This target is 2-amino-4-hydroxy-6-hydroxymethyldihydropteridine pyrophosphokinase from an unclassified Prevotella, and the sequence shown may be one domain of it. Enzymes of this family catalyze a step in folate biosynthesis. The binder is an 80-residue minibinder. Every structure and every verdict on binding here is computed, not measured, so whether any of these designs really binds is unknown.

Target sequence: MFLLNLPKAHTVMAMKQHKLIIALGANTDAGANIDLAKIHLVKLFPGMTFSTVISTEPIGIESDDFLNCIAVGTCVHNYVQVHRALRHIEKTMGSGKGERGKGIVRIDLDILYFDDKKYHEDDWRRSYVRRLLTEIGEEALIWKP

Starting binder sequence: NFTIKQLEQILKILISVLEMQKVFYSENQELLKKLEKSGDKDQEAIRQTKLALEKLEQSIAADEKDIKNVRKMIKEAKAQ

Backbone model:
Amino acid sequence: MFLLNLPKAHTVMAMKQHKLIIALGANTDAGANIDLAKIHLVKLFPGMTFSTVISTEPIGIESDDFLNCIAVGTCVHNYVQVHRALRHIEKTMGSGKGERGKGIVRIDLDILYFDDKKYHEDDWRRSYVRRLLTEIGEEALIWKP
Amino acid sequence: NFTIKQLEQILKILISVLEMQKVFYSENQELLKKLEKSGDKDQEAIRQTKLALEKLEQSIAADEKDIKNVRKMIKEAKAQ
């Protein structure tokens, strides 16, 4: 519904917010690690909401099944700041290269979407990612170029 | 009903978040200095940077309070 007579007197210069979508995955102590990562993300990016957590089969490694969910929200930080923060969270939670060689993923945090750009484009093709995006009401982004 | 181990994990997370928030704060302070010294002042960028600093101050204070509370909970749990 488009209104030609929008209020003029209530233009408030709002704080610029960047749209942010993050994929979470873990295959070791996975429920607990997903929960701890959610605490990190909510504290760092207030107002972030989460999909349900689902079980998926590992892709590209031999390991236990993964738990996955998707987070959506906004933040005032730029892409570089967010990316660095996610790597810091992973490090704090004990994710490292040596463990990945053994099929251990305590936590993976990947930016799927920031502002107007998709990241990790191969992940957008996975059925579980599309399902979780639909669940959080972001299915329109699946079709965005 | 958090265990001591769970409380220590939460504490580690809160400290990590606080560290990142302080880095963001410092970066926004430096950006504000550059914007205010520029000959071509971007008033909207200045306003946005000041708002980000205000929001970060609130988040830092809240997380410092949470850290104090979790440390107290750990201390009390260990004393039993």

The site combines helices and loops of the target. One helical stretch offers Leu36, Ile39, His40, Lys43 and Leu44; another offers Gln81, Arg84, Ala85, His88 and Thr92. Beside them lie the loop residues Phe2 to Lys8 and a patch around Thr11, Val12, Ala14 and Met15. The surface is therefore largely greasy, with basic side chains at Lys43 and Arg84 and an acidic one at Asp29.

In the starting model, the binder's first helix runs along the two helical stretches, and its second helix covers Met15 and reaches Lys43. Each variant below carries its mutations on the template, meaning the best design so far.

## Glu27→Ser

Glu27 sits late in the binder's first helix, and replacing it with serine is computed to be unfavorable. In the template, Glu27 forms a salt bridge with target Arg84 and a hydrogen bond with target Gln81. Ser27 only rests against Gln81. The likely reason is charge: serine is neutral and cannot pair with the arginine. The template stays as it was.

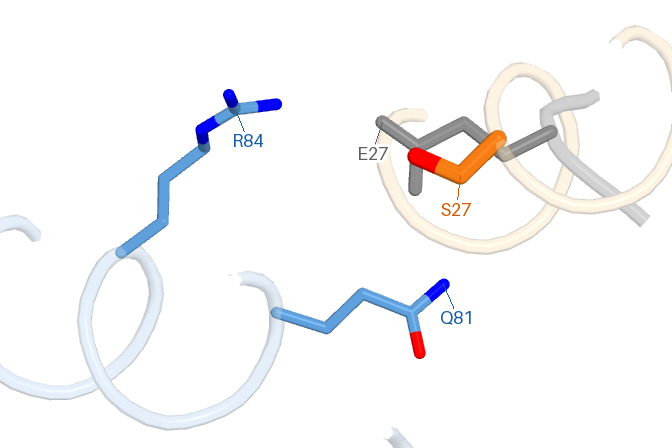
Close-up of Glu27→Ser, with the old side chain in gray, the new one in orange, and target residues Gln81 and Arg84 in blue. The close-ups each come from a single predicted structure, whose polar contacts are dashed; the text follows the consensus of the predictions, so the two can differ.

## Gln9→Asn + Phe24→Leu

This variant changes two positions on the first helix, Gln9 and Phe24, and the pair is computed to be unfavorable. Gln9 lies against target Leu36, and the shorter Asn9 loses that contact. Leu24 still touches His77 and Gln81, as Phe24 did, but without an aromatic ring. Either change could be responsible, and the pair alone cannot separate them. The template is kept.

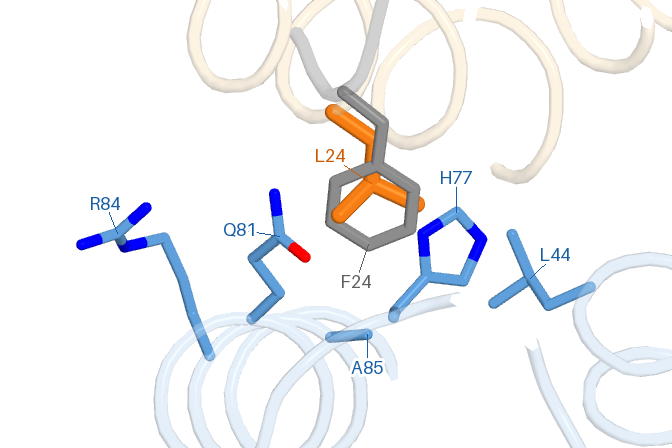
Close-up of Phe24→Leu, with target residues Leu44, His77, Gln81, Arg84 and Ala85.

## Val17→Asp

Here a greasy residue in the middle of the first helix becomes acidic, and the mutation is computed to be roughly neutral. Val17 nestles against target His40, Lys43 and Leu44; Asp17 keeps only Lys43. Placing a negative charge near that lysine may offset some of the lost greasy contact, though no salt bridge appears in the model. With no gain, the template stands.

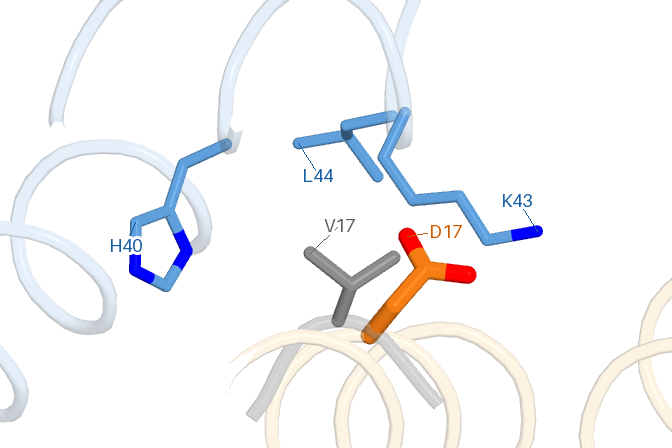
Close-up of Val17→Asp, with target residues His40, Lys43 and Leu44.

## Lys12→Val

Lys12, on the first helix, faces the target's Thr92. Its mutation to valine is computed to be neutral, near enough. The lysine side chain hydrogen-bonds to the backbone of Thr92 and lies along that residue, whereas Val12 makes only marginal contact. The model apparently gains little from the polar interaction at this edge. The template does not change.

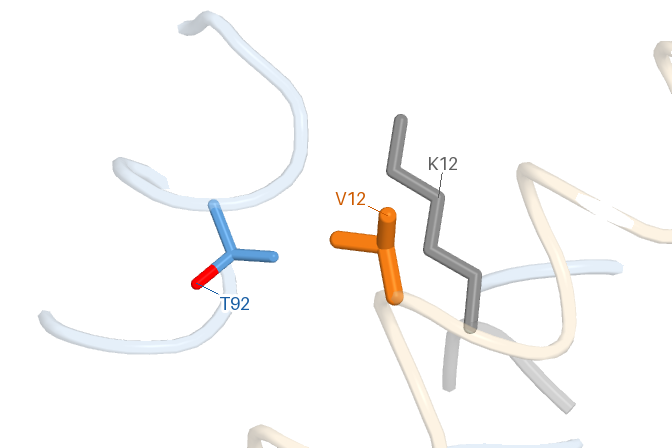
Close-up of Lys12→Val, with target residue Thr92.

## Asp66→Trp

On the second helix, Asp66 gives way to a large aromatic residue, a change computed to be about neutral. Asp66 forms a salt bridge with target Lys43, and Trp66 finds no lasting contact of its own. Elsewhere, binder Ser16 gains a hydrogen bond from its backbone to target His88. Binder Asp63 also pairs with Lys43 in the template, which may soften the loss of charge. The template is retained.

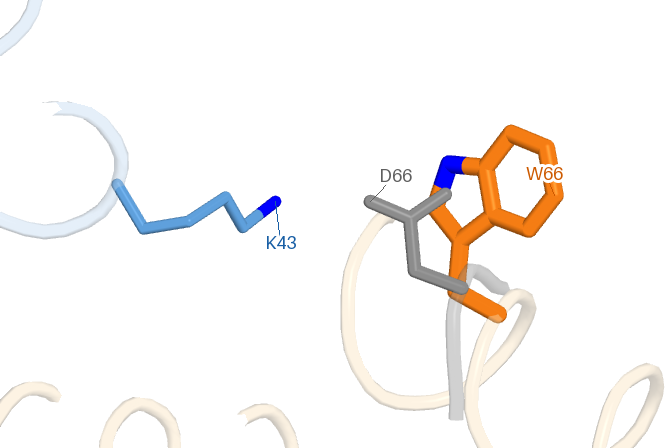
Close-up of Asp66→Trp, with target residue Lys43.

## Glu44→Asp

Glu44 lies near the start of the second helix, and shortening it to aspartate is computed to be essentially neutral. Neither side chain holds a lasting contact with the target. The acidic charge is also preserved, so little would be expected to change. The template carries on unaltered.

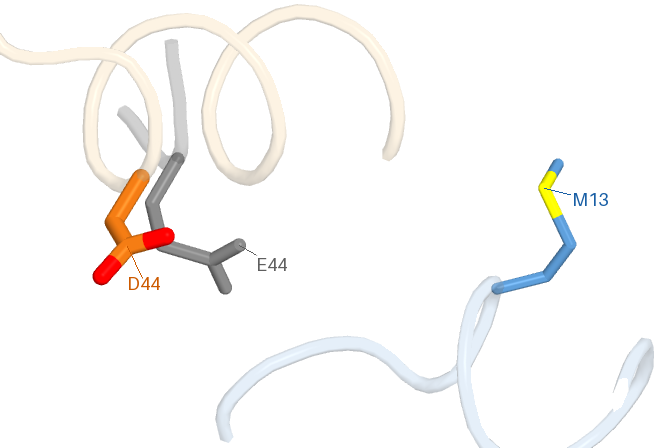
Close-up of Glu44→Asp, with target residue Met13.

## Asp66→Glu

Position 66 is now tried with the longer acid, and the result is computed to be neutral or close to it. Glu66 keeps the salt bridge with target Lys43 that Asp66 makes. The contact between binder Leu14 and Lys43 disappears, without a clear penalty. Retaining the negative charge probably explains why so little shifts. The template remains in place.

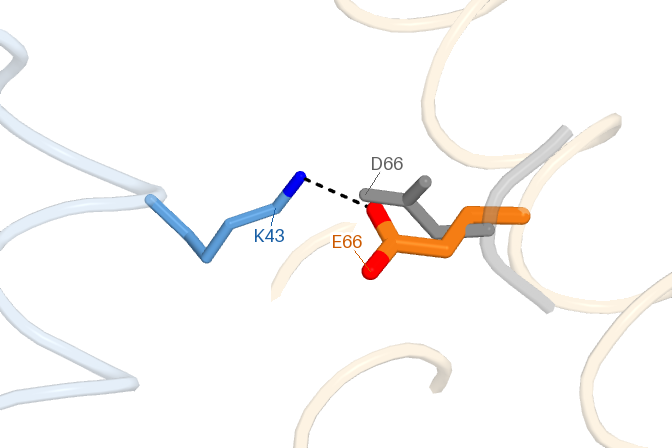
Close-up of Asp66→Glu, with target residue Lys43.

## Lys12→Ser

A small polar residue replaces Lys12 in this variant, and the exchange is computed to be roughly neutral. As with valine, the hydrogen bond to the backbone of target Thr92 is lost, and Ser12 hardly reaches that residue. Since a greasy and a polar replacement give similar results, the lysine's contact seems dispensable in the model. The template is not replaced.

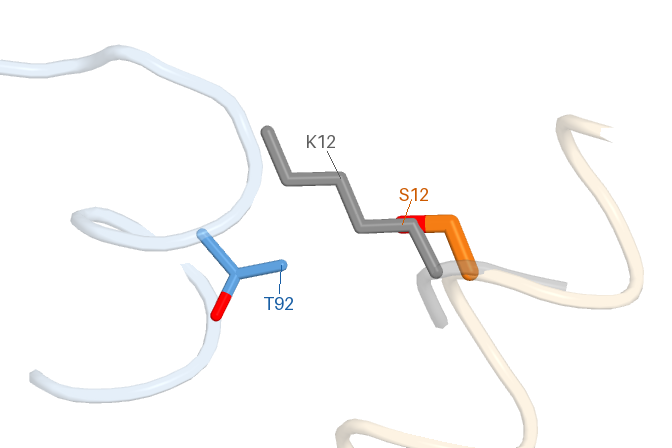
Close-up of Lys12→Ser, with target residue Thr92.

## Gln9→Gly

Gln9 loses its whole side chain here, yet the mutation is computed to be about neutral. Gln9's contact with target Leu36 goes, and so does the neighboring contact between binder Leu14 and target Lys43. This suggests that glutamine contributes little at position 9. The template is unchanged.

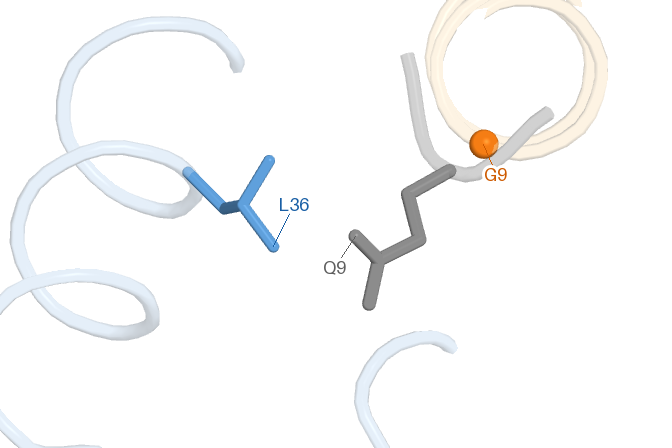
Close-up of Gln9→Gly, with target residue Leu36.

## Glu19→Tyr + Met20→Trp

Two adjacent first-helix residues become aromatic together, and the combination is computed to be unfavorable. Tyr19 grazes target His88 much as Glu19 does. Trp20 keeps Met20's contacts with Ala85 and His88 and adds Leu44 and Arg84. Meanwhile, binder Ser16 loses its hydrogen bonds to target His88 and Thr92, and Val17 loses Leu44. The added bulk may disturb these neighbors, but the two mutations cannot be judged separately. The template is kept.

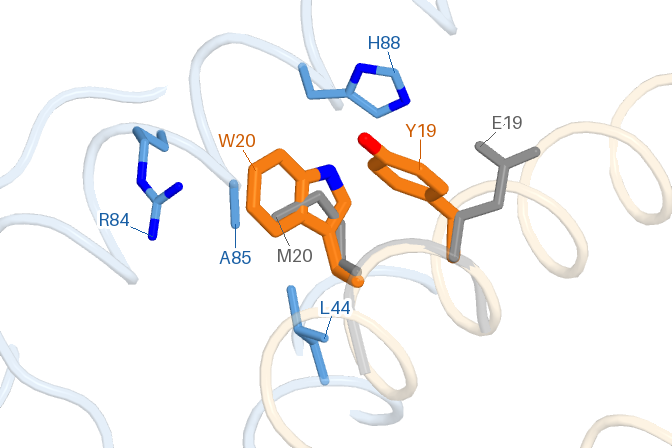
Close-up of Glu19→Tyr + Met20→Trp, with target residues Leu44, Arg84, Ala85 and His88.

## Gln9→Leu

Leucine at position 9 would seem a natural partner for target Leu36, but the mutation is computed to be roughly neutral. The modeled Leu9 makes no lasting contact with the target, whereas Gln9 touches Leu36. Greasy character alone apparently does not secure a contact here. The template holds.

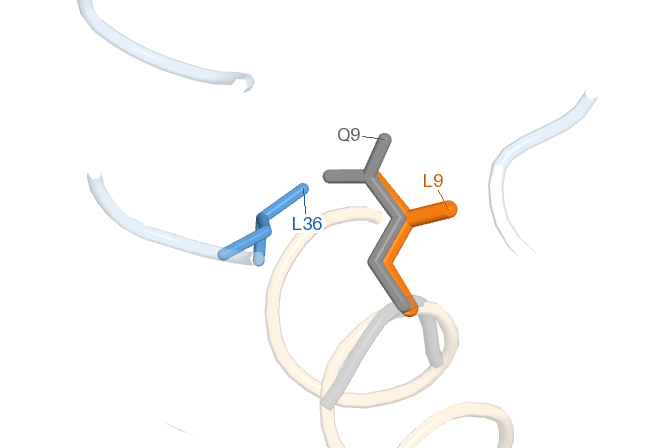
Close-up of Gln9→Leu, with target residue Leu36.

## Lys55→Tyr

In the second helix, Lys55 becomes an aromatic residue, and the change is computed to be strongly favorable. Lys55 touches only target Met15. Tyr55 keeps that contact and adds Pro7, Val12 and Val76. Nearby, binder Leu51 reaches target Ala14 and Glu54 reaches Thr11, while the binder's Phe2 meets the target's own Phe2. A broad aromatic side chain probably suits this greasy pocket better than a charged, flexible one. This variant becomes the new template.

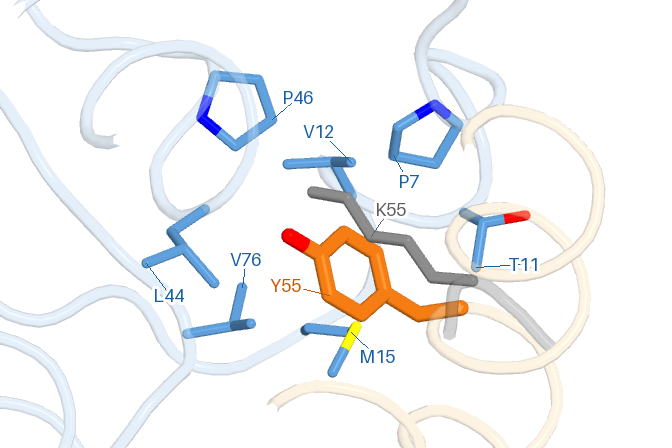
Close-up of Lys55→Tyr, with target residues Pro7, Thr11, Val12, Met15, Leu44, Pro46 and Val76.

## Lys65→Met

On the updated template, Lys65 in the second helix is exchanged for methionine, with an effect computed to be neutral or nearly so. Both side chains lie against target Asn5. Because the contact survives the loss of charge, the lysine's charge seems unimportant here. The template with Tyr55 is retained.

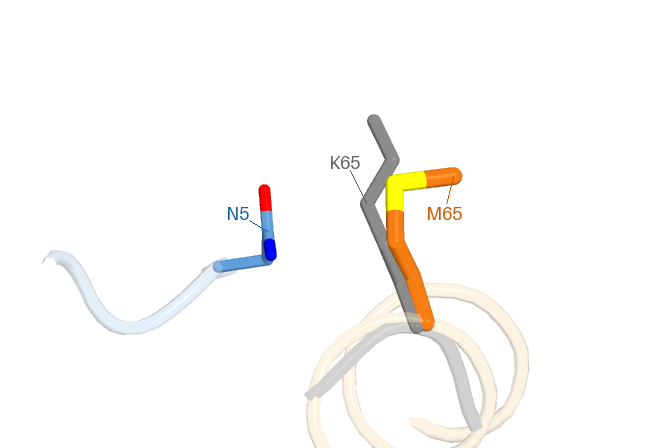
Close-up of Lys65→Met, with target residue Asn5.

## Gln9→Arg + Ile13→Ala

This variant pairs a larger, charged residue at position 9 with a smaller one at position 13, and together they are computed to be favorable. Arg9 keeps Gln9's contact with target Leu36 and adds a salt bridge with Asp29 and a hydrogen bond with Asn33. Ala13 still touches His40 but gives up Leu36. Binder Gln21 also gains contact with target Leu44. The new charge pairing is a plausible source of the gain, though neither mutation is tested alone. Both are carried forward in the new template.

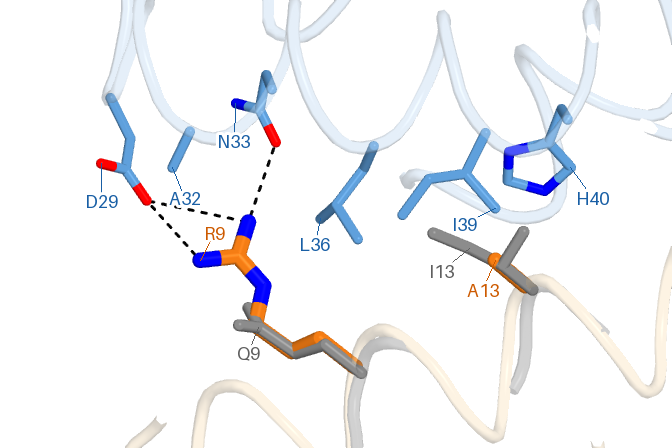
Close-up of Gln9→Arg + Ile13→Ala, with target residues Asp29, Ala32, Asn33, Leu36, Ile39 and His40.

## Met73→Phe

Met73 lies toward the end of the second helix, and its mutation to phenylalanine is computed to be about neutral. Met73 touches the target's Phe2, while Phe73 has no lasting contact. That peripheral contact seems to matter little in the model. The template stays the same.

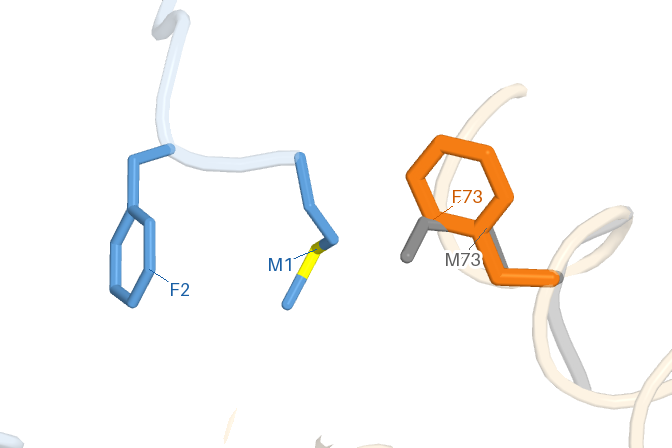
Close-up of Met73→Phe, with target residues Met1 and Phe2.

## Val17→Tyr + Glu19→Thr

Two first-helix residues change at once, and the pair is computed to be strongly unfavorable. Tyr17 hydrogen-bonds to the backbone of target Lys43 and touches Lys43 and Leu44, but loses Val17's contact with His40. Thr19 loses Glu19's slight contact with His88. Binder Gln21 no longer reaches Lys43 or Leu44, and Lys12 drops its hydrogen bond to Thr92. Tyrosine's extra size may crowd this face, but the pair leaves the cause open. The template is preserved.

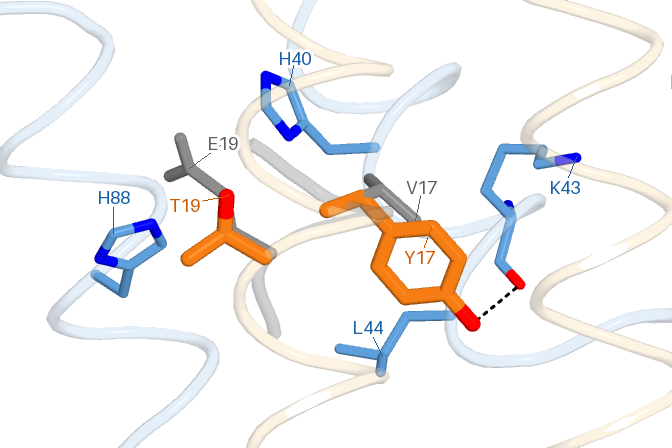
Close-up of Val17→Tyr + Glu19→Thr, with target residues His40, Lys43, Leu44 and His88.

## Asp66→Pro

Proline at position 66 of the second helix is computed to be unfavorable. In the current template, Asp66 does more than pair with target Lys43: it also touches Leu4 and Asn5 and hydrogen-bonds to Asn5. Pro66 keeps none of this, and binder Gln21 again loses Lys43 and Leu44. Proline is generally a poor fit within a helix, which may add to the lost contacts. The template is left as it was.

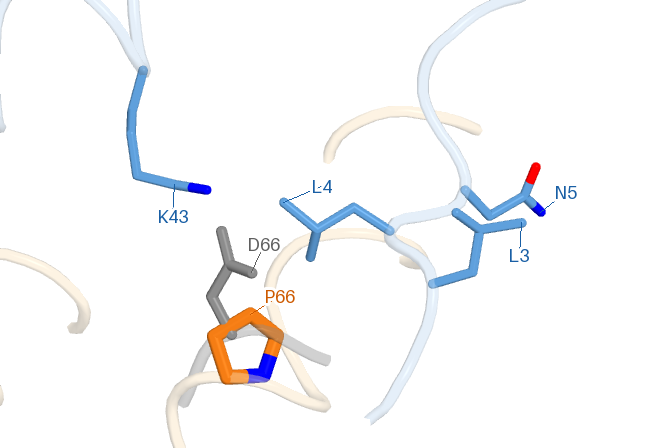
Close-up of Asp66→Pro, with target residues Leu3, Leu4, Asn5 and Lys43.

## Phe2→Leu + Leu14→Ala

One mutation falls in the binder's leading loop and the other in its first helix; together they are computed to be strongly unfavorable. Leu2 settles against the target's Phe2, which binder Phe2 only grazes. Ala14 barely meets target Lys43, where Leu14 makes firmer contact. Binder Gln21 loses Lys43 and Leu44, and Lys65 loses Asn5. The smaller greasy surface of Ala14 may contribute, but these contacts do not fully explain so large an effect, and the mutations are not separated. The template remains unchanged.

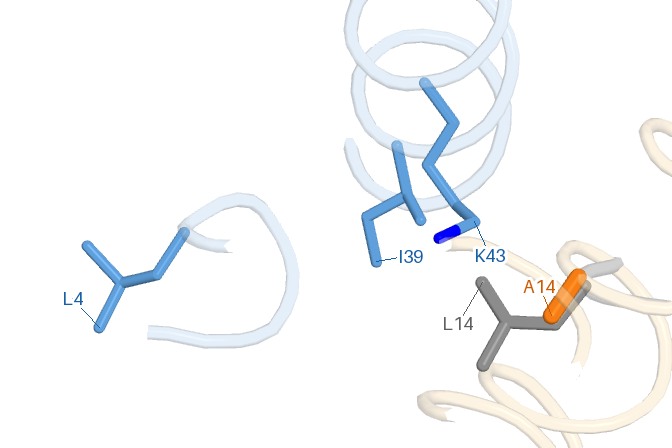
Close-up of Leu14→Ala, with target residues Leu4, Ile39 and Lys43.

## The best design and what the target wants

The overall best design is the starting binder with Lys55→Tyr, Gln9→Arg and Ile13→Ala, and it is computed to be strongly favorable relative to the start.

Best binder sequence: NFTIKQLERILKALISVLEMQKVFYSENQELLKKLEKSGDKDQEAIRQTKLALEYLEQSIAADEKDIKNVRKMIKEAKAQ

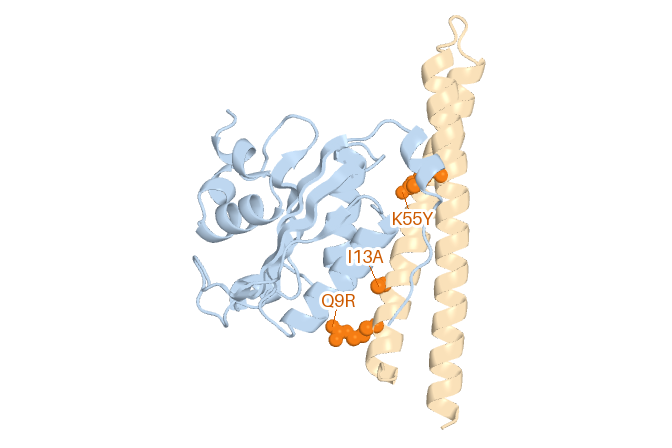
The whole final complex, with the target in pale blue, the binder in pale orange, and the side chains that differ from the start as orange spheres.

The predictions favor, above all, an aromatic side chain at binder position 55, where Tyr55 fills the greasy patch formed by target Pro7, Val12, Met15 and Val76. This is the clearest lesson, because the mutation was made alone.

At position 9, they favor an arginine that can pair with target Asp29 and Asn33, provided the doubt is kept: it arrived together with Ala13. Glycine and leucine at position 9 are neutral, so simply removing glutamine or adding grease brings no predicted benefit.

Position 27 wants an acid facing target Arg84. Position 66 is more permissive: glutamate and tryptophan were tolerated in the earlier template, but proline was unfavorable in the later one and is best avoided.

Along the middle of the first helix, the predictions favor keeping Leu14, Val17, Met20 and Phe24, which lie against the target's helices. The evidence is softer here, since the unfavorable changes at these positions came in pairs, and Val17→Asp alone was neutral. Extra aromatic bulk at 17 or 20 deserves caution, even when it adds contacts.

Positions 12, 44, 65 and 73 tolerated the replacements tried, so they offer room for other design needs. A new contact is not an improvement in itself; the predictions favor those that match the target's local chemistry while leaving neighboring contacts intact.